Changing a nanobody against a 4a-hydroxytetrahydrobiopterin dehydratase

The starting design was a 122-residue nanobody (VHH) set against a largely helical face of 4a-hydroxytetrahydrobiopterin dehydratase from an unclassified Verrucomicrobiota organism. All structures and binding outcomes here were computed rather than measured.

Target sequence: MTTTTSSASAEATEEVPQGWTLGPGGLRRELEFKNFAQALAFVVLAGRRAEAADHHPDVDIRWNKVTLALMTHSKGRVTAADYAMARELNGIALEDAVALAPVILAPEGIPLES

Starting nanobody: QVQLQESGGGLVQAGGSLRLSCAASGTTSGILNMGWYRQAPGKEREFVATILRSGITFYADSVKGRFTISRDNAKNTVYLQMNSLKPEDTAVYYCAVLRLLDRRTQDTYYYWGQGTQVTVSS

Backbone model:
Amino acid sequence: MTTTTSSASAEATEEVPQGWTLGPGGLRRELEFKNFAQALAFVVLAGRRAEAADHHPDVDIRWNKVTLALMTHSKGRVTAADYAMARELNGIALEDAVALAPVILAPEGIPLES
Amino acid sequence: QVQLQESGGGLVQAGGSLRLSCAASGTTSGILNMGWYRQAPGKEREFVATILRSGITFYADSVKGRFTISRDNAKNTVYLQMNSLKPEDTAVYYCAVLRLLDRRTQDTYYYWGQGTQVTVSS
Repeated sequence: MTTTTSSASAEATEEVPQGWTLGPGGLRRELEFKNFAQALAFVVLAGRRAEAADHHPDVDIRWNKVTLALMTHSKGRVTAADYAMARELNGIALEDAVALAPVILAPEGIPLES
Repeated sequence: QVQLQESGGGLVQAGGSLRLSCAASGTTSGILNMGWYRQAPGKEREFVATILRSGITFYADSVKGRFTISRDNAKNTVYLQMNSLKPEDTAVYYCAVLRLLDRRTQDTYYYWGQGTQVTVSS
């Protein structure tokens, strides 16, 4: 059986991904959107990436603000998986969240103006 | 300005298939968020499917598993493959592009095509 703990245990020395902060509760990022619909659309896109990776952030939505938190709860600490997910979530494009927002919450009454 | 041209509509029997196309032209700056909407007589326009700039797709529950959206980025063209068609799918189908105008304000504008009629007979 091979051991790989040295590569996975470098969490304290990994560069914190842009927009995230490292604290007692793990990696944390706060985001603010134009409105609730865009915040929710972002969370849907984040959920898709988390589900595909089978590694999920804690998510808090307060109106137009989203807080994400990452920690490997089974280990009680931040791991390389948390850093990888944070980088993955940084890849969500604002354009995608904005385009998805009207689809999620306003399926009828789509604006006819440009 | 973006101009959209739909094609591929027509009359088909229930259980049949159609493939819609929508070509975008005019002032474009890369990959577009494109989608399909439909409007049946007496009803409001409703969402059918979208393909995001990233390639991620979303579908209305009523068409999931039967319709597939895809895109040819080189041609700025989006397609809607419609299988297992039902009379309830009868509608005018519209192609749409949603553009992000201002990243700071997150203002957007919709561009719509003229629509293509799909009629599904039983």

Numbering runs sequentially along each chain, not by an antibody scheme. The binder's CDR2 lay across two helical stretches of the target, one carrying Val44, Leu45 and Arg48, the other Glu95 through Val103. CDR1 and CDR3 also met the second stretch, while CDR3 and the framework reached the target's tail around Ile110. Each step changed the best binder so far, called the incumbent.

1. R53G. The binder's Arg53, in CDR2, formed a salt bridge with target Glu95 and a backbone hydrogen bond to target Asp96. Predicted affinity fell below the incumbent's, and no reliable pose emerged. Glycine removes the charge and loosens the backbone, and either could have unsettled the loop.

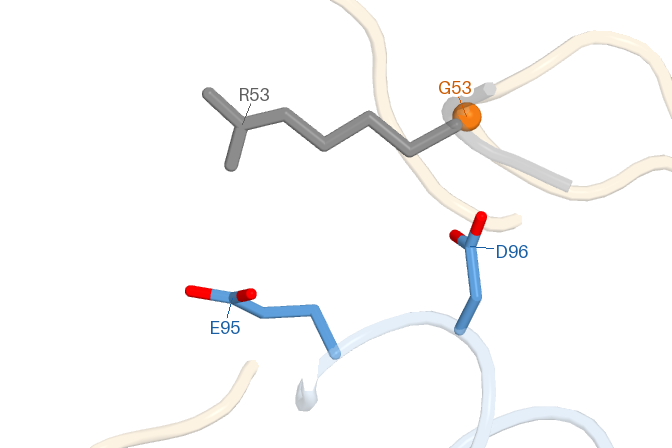
R53G beside target Glu95 and Asp96, with the old side chain in gray, the new one in orange and target residues in blue. Only one of the repeated predictions is pictured each time, with dashes for its possible hydrogen bonds; a bond that most other predictions lack is treated as absent in the text.

2. F58Y. The binder's Phe58, also in CDR2, rested on target Val44, Leu45, Arg48 and Leu100. The variant was predicted to bind about as tightly as the incumbent, which stayed. Tyrosine kept only target Leu100, and contacts with target Gly109 and Ser114 vanished elsewhere. The contacts don't explain why that cost so little.

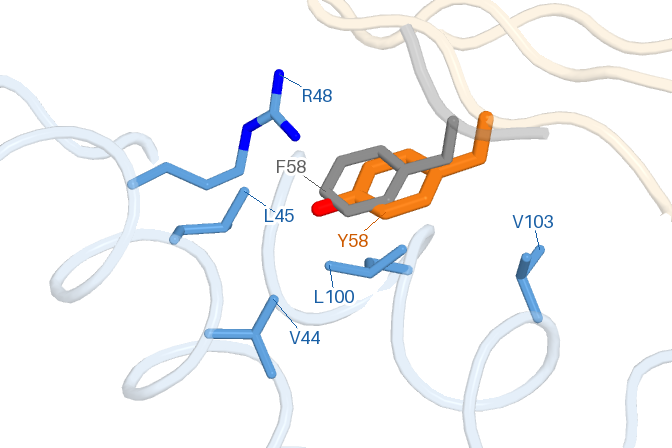
F58Y with target Val44, Leu45, Arg48, Leu100 and Val103.

3. I56W+F58E+Y109H. The binder's Ile56 leaned on target Arg48, Phe58 covered the patch just described, and Tyr109 in CDR3 touched target Ser114. With these applied, binding was expected to hold steady, so the incumbent remained. Trp56 spread over target Val44, Leu45 and Arg48, Glu58 lay against target Leu100 and Val103, and His109 found no lasting partner. Tryptophan may have taken over the phenyl ring's job, though no change was isolated.

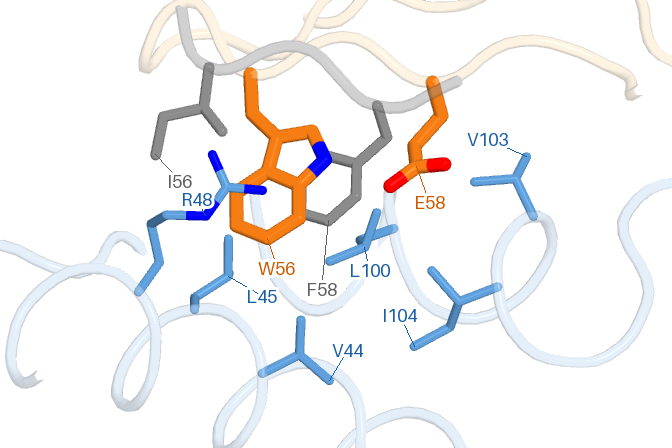
F58E and I56W with target Val44, Leu45, Arg48, Leu100, Val103 and Ile104.

4. F58K. The binder's Phe58 sat among target Val44, Leu45, Leu100 and the stem of Arg48. The lysine form performed far worse than the incumbent in the prediction, with no dependable pose. A flexible cation is probably poor cover for a greasy patch bordered by arginine.

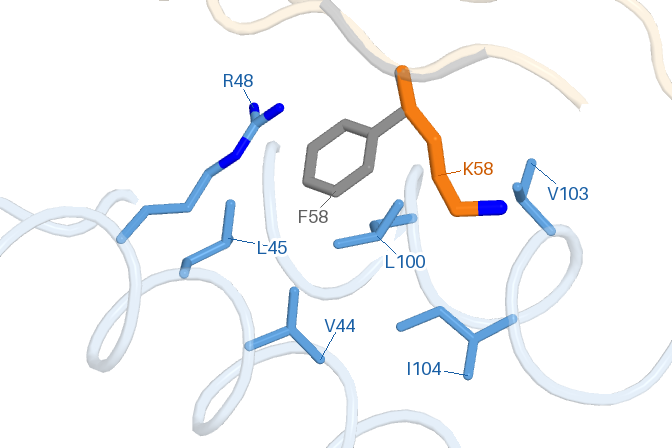
F58K laid onto the earlier design's pose, with target Val44, Leu45, Arg48, Leu100, Val103 and Ile104.

5. F58L+L100P+R103I. Besides Phe58 on its patch, this involved the binder's CDR3 residues Leu100, which lay on target Leu94, Glu95 and Val98, and Arg103, which paired with target Glu95. Modelled engagement was severely impaired, and the binder could not be placed with confidence. A lost ring, a kinked loop and a missing charge came together, so none could be singled out.

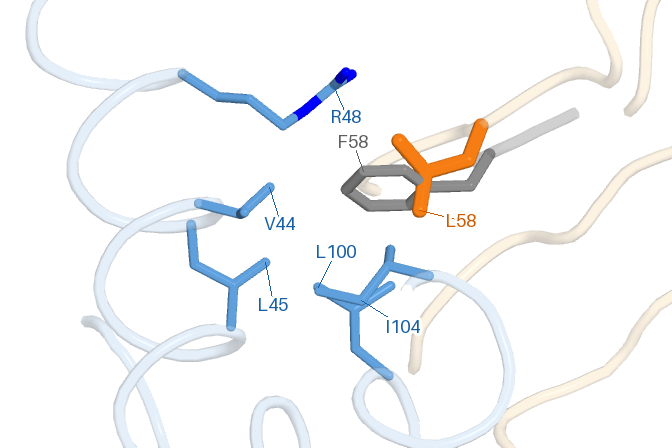
F58L with target Val44, Leu45, Arg48, Leu100 and Ile104.

6. F58D. The binder's Phe58 spanned both helical stretches, from target Leu45 to Leu100. The model put affinity far lower than before and gave no trustworthy pose. Aspartate likely left the hydrophobic surface uncovered. Glutamate had been tolerated here in step 3, but with Trp56 alongside.

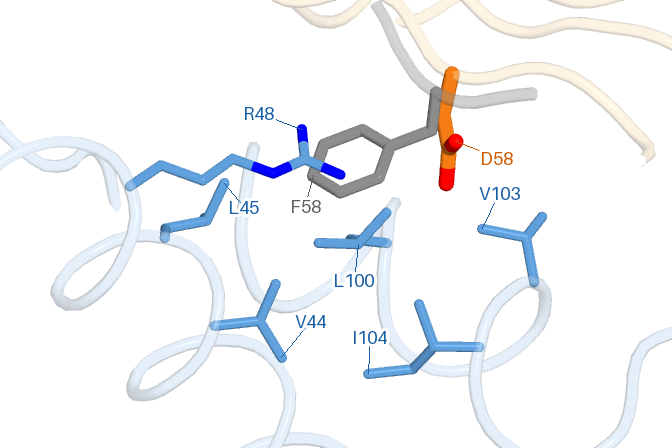
F58D with target Val44, Leu45, Arg48, Leu100, Val103 and Ile104.

7. L98I. The binder's Leu98, in CDR3, touched target Val98 and Ala99. Predicted affinity was similar to the incumbent's, and the change was not kept. Isoleucine retained only target Ala99, while binder Arg103 picked up target Leu94. The exact shape at position 98 seemed to matter little.

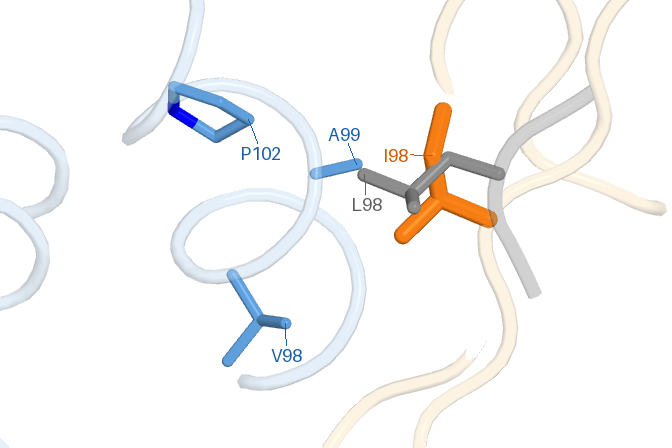
L98I with target Val98, Ala99 and Pro102.

8. Y110P. The binder's Tyr110, near the end of CDR3, lay against target Ile110. The variant was predicted to bind far more loosely than the incumbent, and its placement was uncertain. Proline removes both the aromatic ring and a backbone NH, so lost packing or a distorted loop could be responsible.

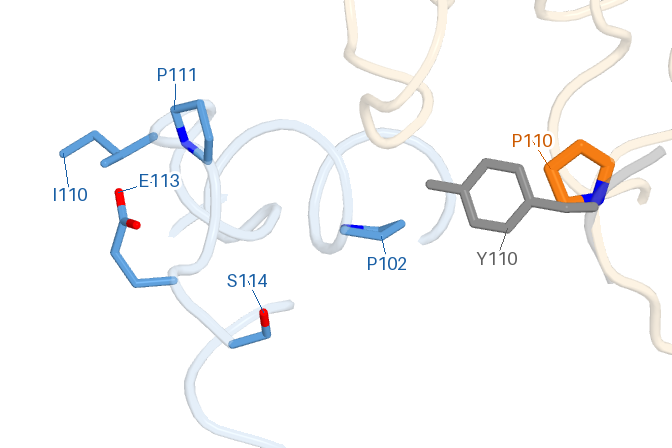
Y110P with target Pro102, Ile110, Pro111, Glu113 and Ser114.

9. I56D. The binder's Ile56 offered only nonpolar contact to target Arg48. With the change applied, binding was expected to strengthen, and this became the incumbent. Asp56 formed salt bridges with target Arg48 and Arg49, suggesting that this positive edge suited an acid. Elsewhere, binder Asn33 gained a hydrogen bond to target Asp96, while binder Arg53 lost its own.

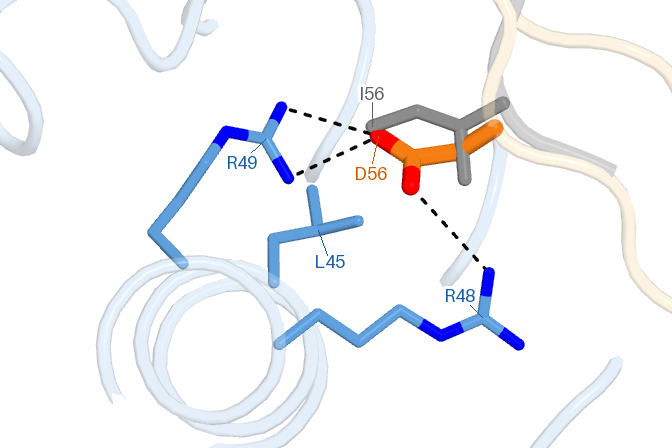
I56D with target Leu45, Arg48 and Arg49.

10. L100E. The binder's Leu100 nestled against target Leu94, Glu95 and Val98. The glutamate form did worse than the incumbent in the prediction. It only grazed target Glu95 and Val98, and binder Asn33 lost its hydrogen bonds to target Glu95 and Asp96. An acid probably fitted badly on nonpolar surface beside another acid.

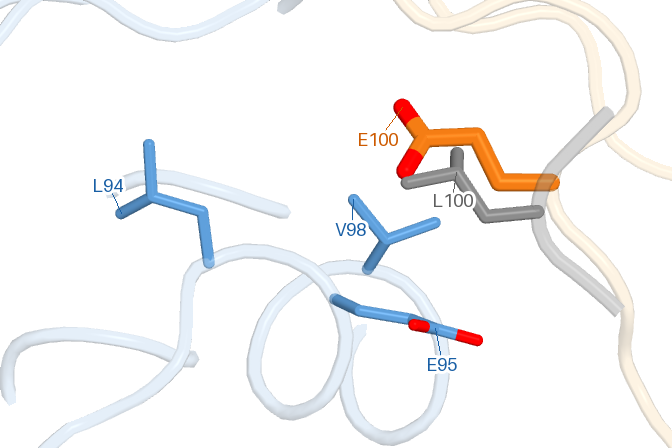
L100E with target Leu94, Glu95 and Val98.

11. F58Y. The binder's Phe58 still covered target Val44, Leu45, Arg48 and Leu100, now with Asp56 nearby. Modelled engagement was badly impaired. Tyrosine kept that packing and hydrogen-bonded to target Arg48, but binder Asp56 lost its salt bridge to that arginine, and binder Leu52 and Asn33 also lost contacts. The hydroxyl may have competed with Asp56, a conflict absent in step 2.

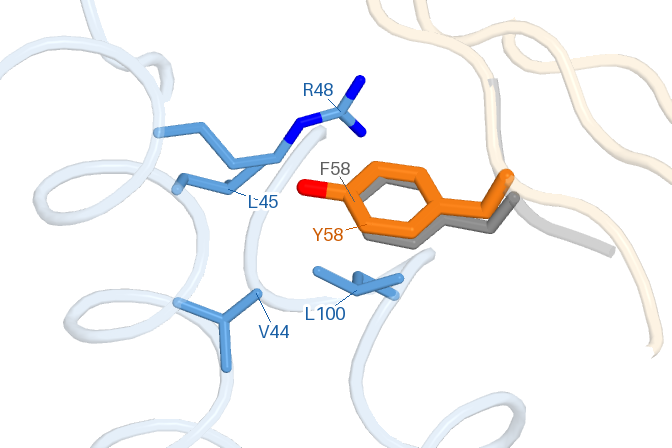
F58Y with target Val44, Leu45, Arg48 and Leu100.

12. D56E+L98R+R103H. The binder's Asp56 bridged target Arg48 and Arg49, Leu98 touched target Ala99, and Arg103 met target Leu94 and Glu95. The model left affinity roughly where it was, so the incumbent stood. Glu56 kept the salt bridges but came close to the like-charged target Asp96. Arg98 hydrogen-bonded to the backbone of target Val98 and touched target Pro102, while His103 made no consistent contact. Gains and losses may have cancelled.

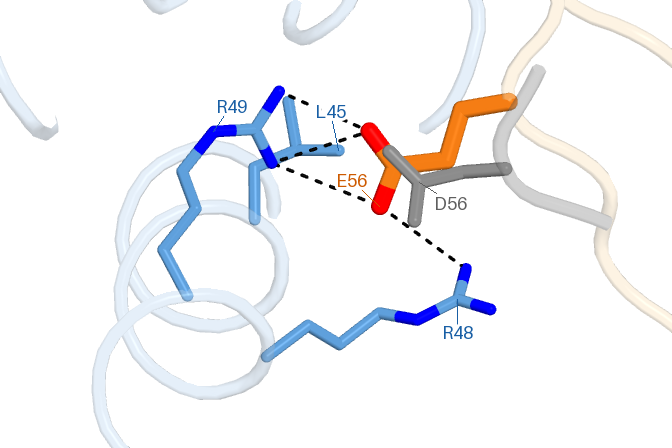
D56E with target Leu45, Arg48 and Arg49.

13. R103K. The binder's Arg103 lay on target Leu94 and paired with target Glu95. Predicted affinity matched the incumbent's, and arginine stayed. Lysine merely brushed target Leu94 and made no salt bridge, which suggests that this ion pair contributed little.

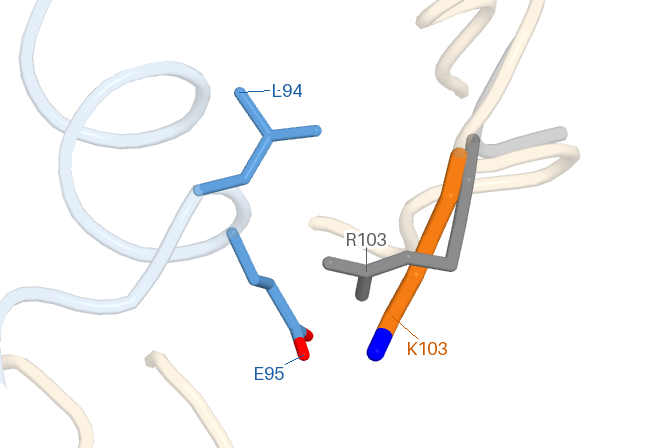
R103K with target Leu94 and Glu95.

14. L52N. The binder's Leu52, in CDR2, fitted against target Leu45 and Asp96. The variant was predicted to be a much looser binder than the incumbent. Asparagine hardly reached either residue, and binder Arg53 lost its salt bridge to target Glu95. New contacts with target Ala99 and Val103 apparently could not replace leucine's fit between the helices.

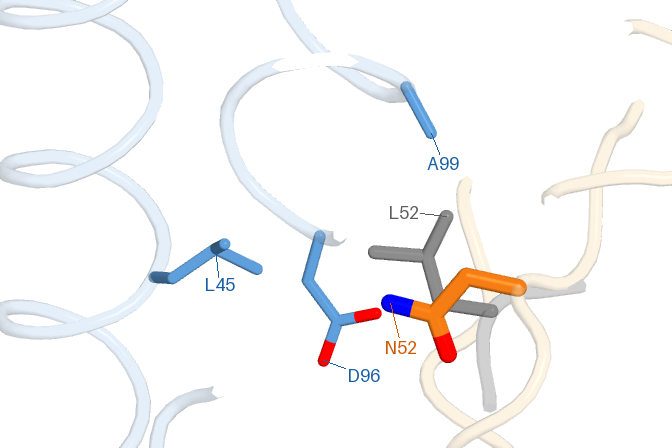
L52N with target Leu45, Asp96 and Ala99.

15. Y109K. The binder's Tyr109 now rested on target Glu113. With lysine there, binding was expected to strengthen, and the change was carried forward. Lys109 had no stable contact itself, but binder Arg45 gained backbone hydrogen bonds with target Gly109 and Ile110, and binder Tyr37 reached target Val103. The tail may have settled better against the framework, though the contacts offer no direct explanation.

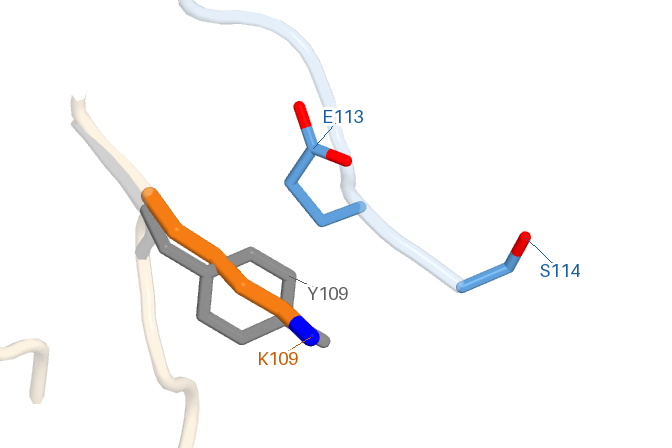
Y109K with target Glu113 and Ser114.

16. N33P+S54K+L98Q. The binder's Asn33, in CDR1, hydrogen-bonded to the backbone of target Glu95 and touched target Ala99. Binder Ser54 hydrogen-bonded to target Asp96, and binder Leu98 lay on target Val98, Ala99 and Pro102. This form outperformed the incumbent in the prediction and replaced it. Pro33 sat on target Glu95 and Ala99, Lys54 reached target Ala93 while keeping a backbone bond to Asp96, and Gln98 hydrogen-bonded to the backbone of target Ala99. Binder Arg53 regained its bond to target Asp96, although some framework contacts went. The fit along this helix may have improved, but no single change could be credited.

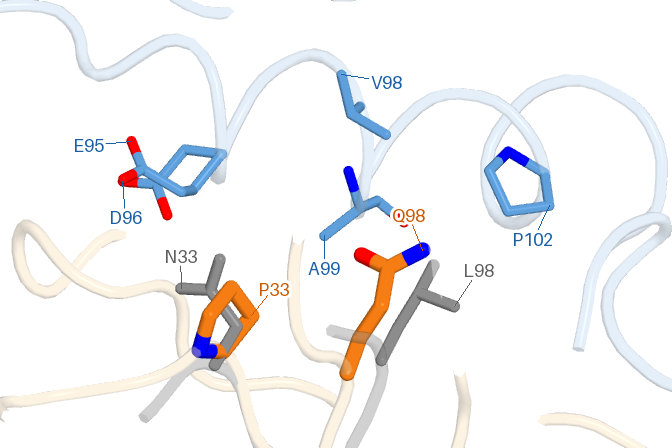
N33P and L98Q with target Glu95, Asp96, Val98, Ala99 and Pro102.

17. L52I. The binder's Leu52 still touched target Leu45 and Asp96. Modelled engagement dropped sharply. Isoleucine kept only target Asp96, binder Asp56 also came off target Leu45, and binder Lys54 moved near the like-charged target Arg49. Together with step 14, this suggests that the site needed leucine's shape as well as its hydrophobicity.

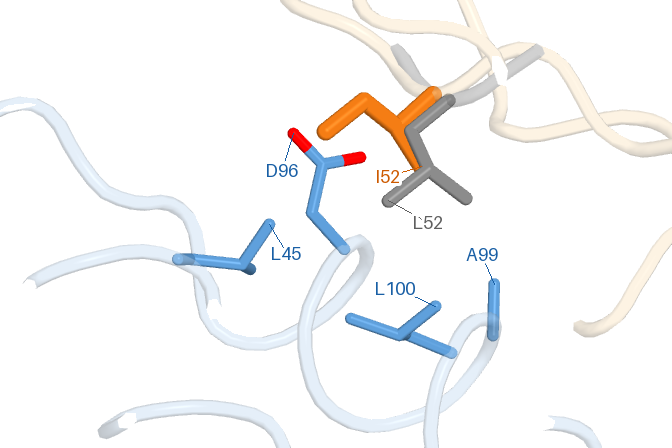
L52I with target Leu45, Asp96, Ala99 and Leu100.

18. D56I. The binder's Asp56 touched target Leu45 and paired with target Arg49, while lying near target Asp96. The model placed affinity far lower than before, with no convincing pose. Isoleucine had been workable in the starting design, so the altered interface may have come to depend on the acid.

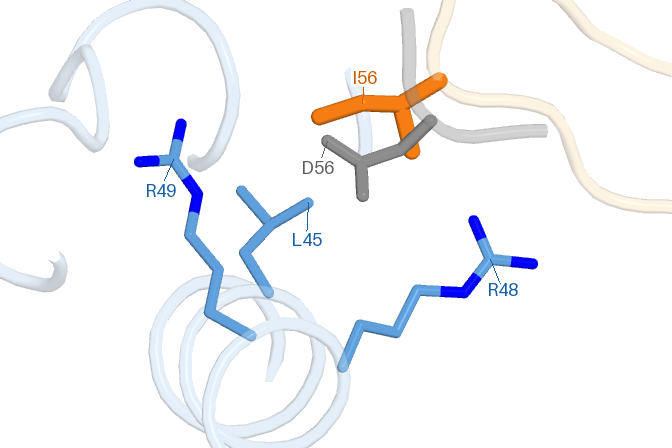
D56I with target Leu45, Arg48 and Arg49.

19. R103Y. The binder's Arg103 still met target Leu94 and formed its salt bridge with target Glu95. Predicted affinity was about the same, and the incumbent was retained. Tyrosine lay on both residues and hydrogen-bonded to target Glu95, again implying that a positive charge was optional here.

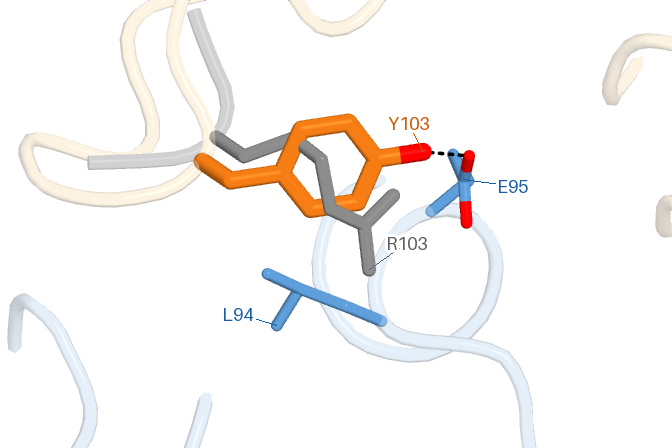
R103Y with target Leu94 and Glu95.

The best design overall came from step 16 and carried N33P+S54K+I56D+L98Q+Y109K. It was predicted to bind far better than the starting design, with a confidently modelled interface.

Final nanobody: QVQLQESGGGLVQAGGSLRLSCAASGTTSGILPMGWYRQAPGKEREFVATILRKGDTFYADSVKGRFTISRDNAKNTVYLQMNSLKPEDTAVYYCAVQRLLDRRTQDTKYYWGQGTQVTVSS

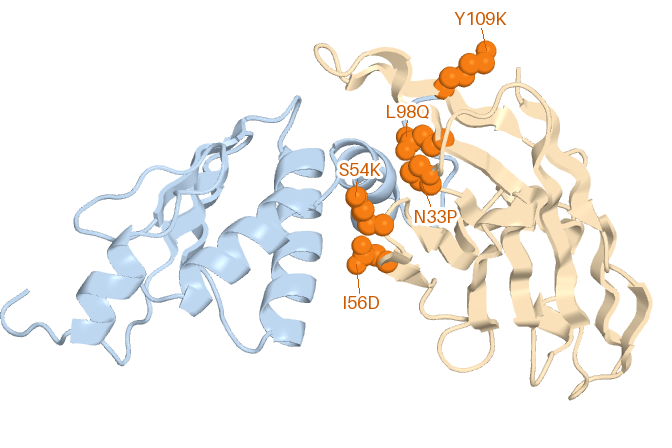
The whole final complex, with the target in pale blue, the binder in pale orange and the side chains that differ from the start as orange spheres.

For this target, the predictions favor an interface anchored on CDR2. Binder position 58 did best as phenylalanine over target Val44, Leu45, Arg48 and Leu100, position 52 as leucine against target Leu45 and Asp96, and position 56 as an acid facing target Arg48 and Arg49. They also favor keeping binder Arg53 beside target Glu95 and Asp96, binder Leu100 on target Leu94 and Val98, and binder Tyr110 against the tail. Lysine was preferred to tyrosine at binder position 109, and Pro33, Lys54 and Gln98 were supported only as a set. Binder positions 98 and 103 accepted varied side chains.

The predictions argue against lysine or aspartate at binder position 58, or tyrosine there once Asp56 is present. They likewise disfavor asparagine or isoleucine at 52, glycine at 53, a return to isoleucine at 56, glutamate at 100 and proline at 110.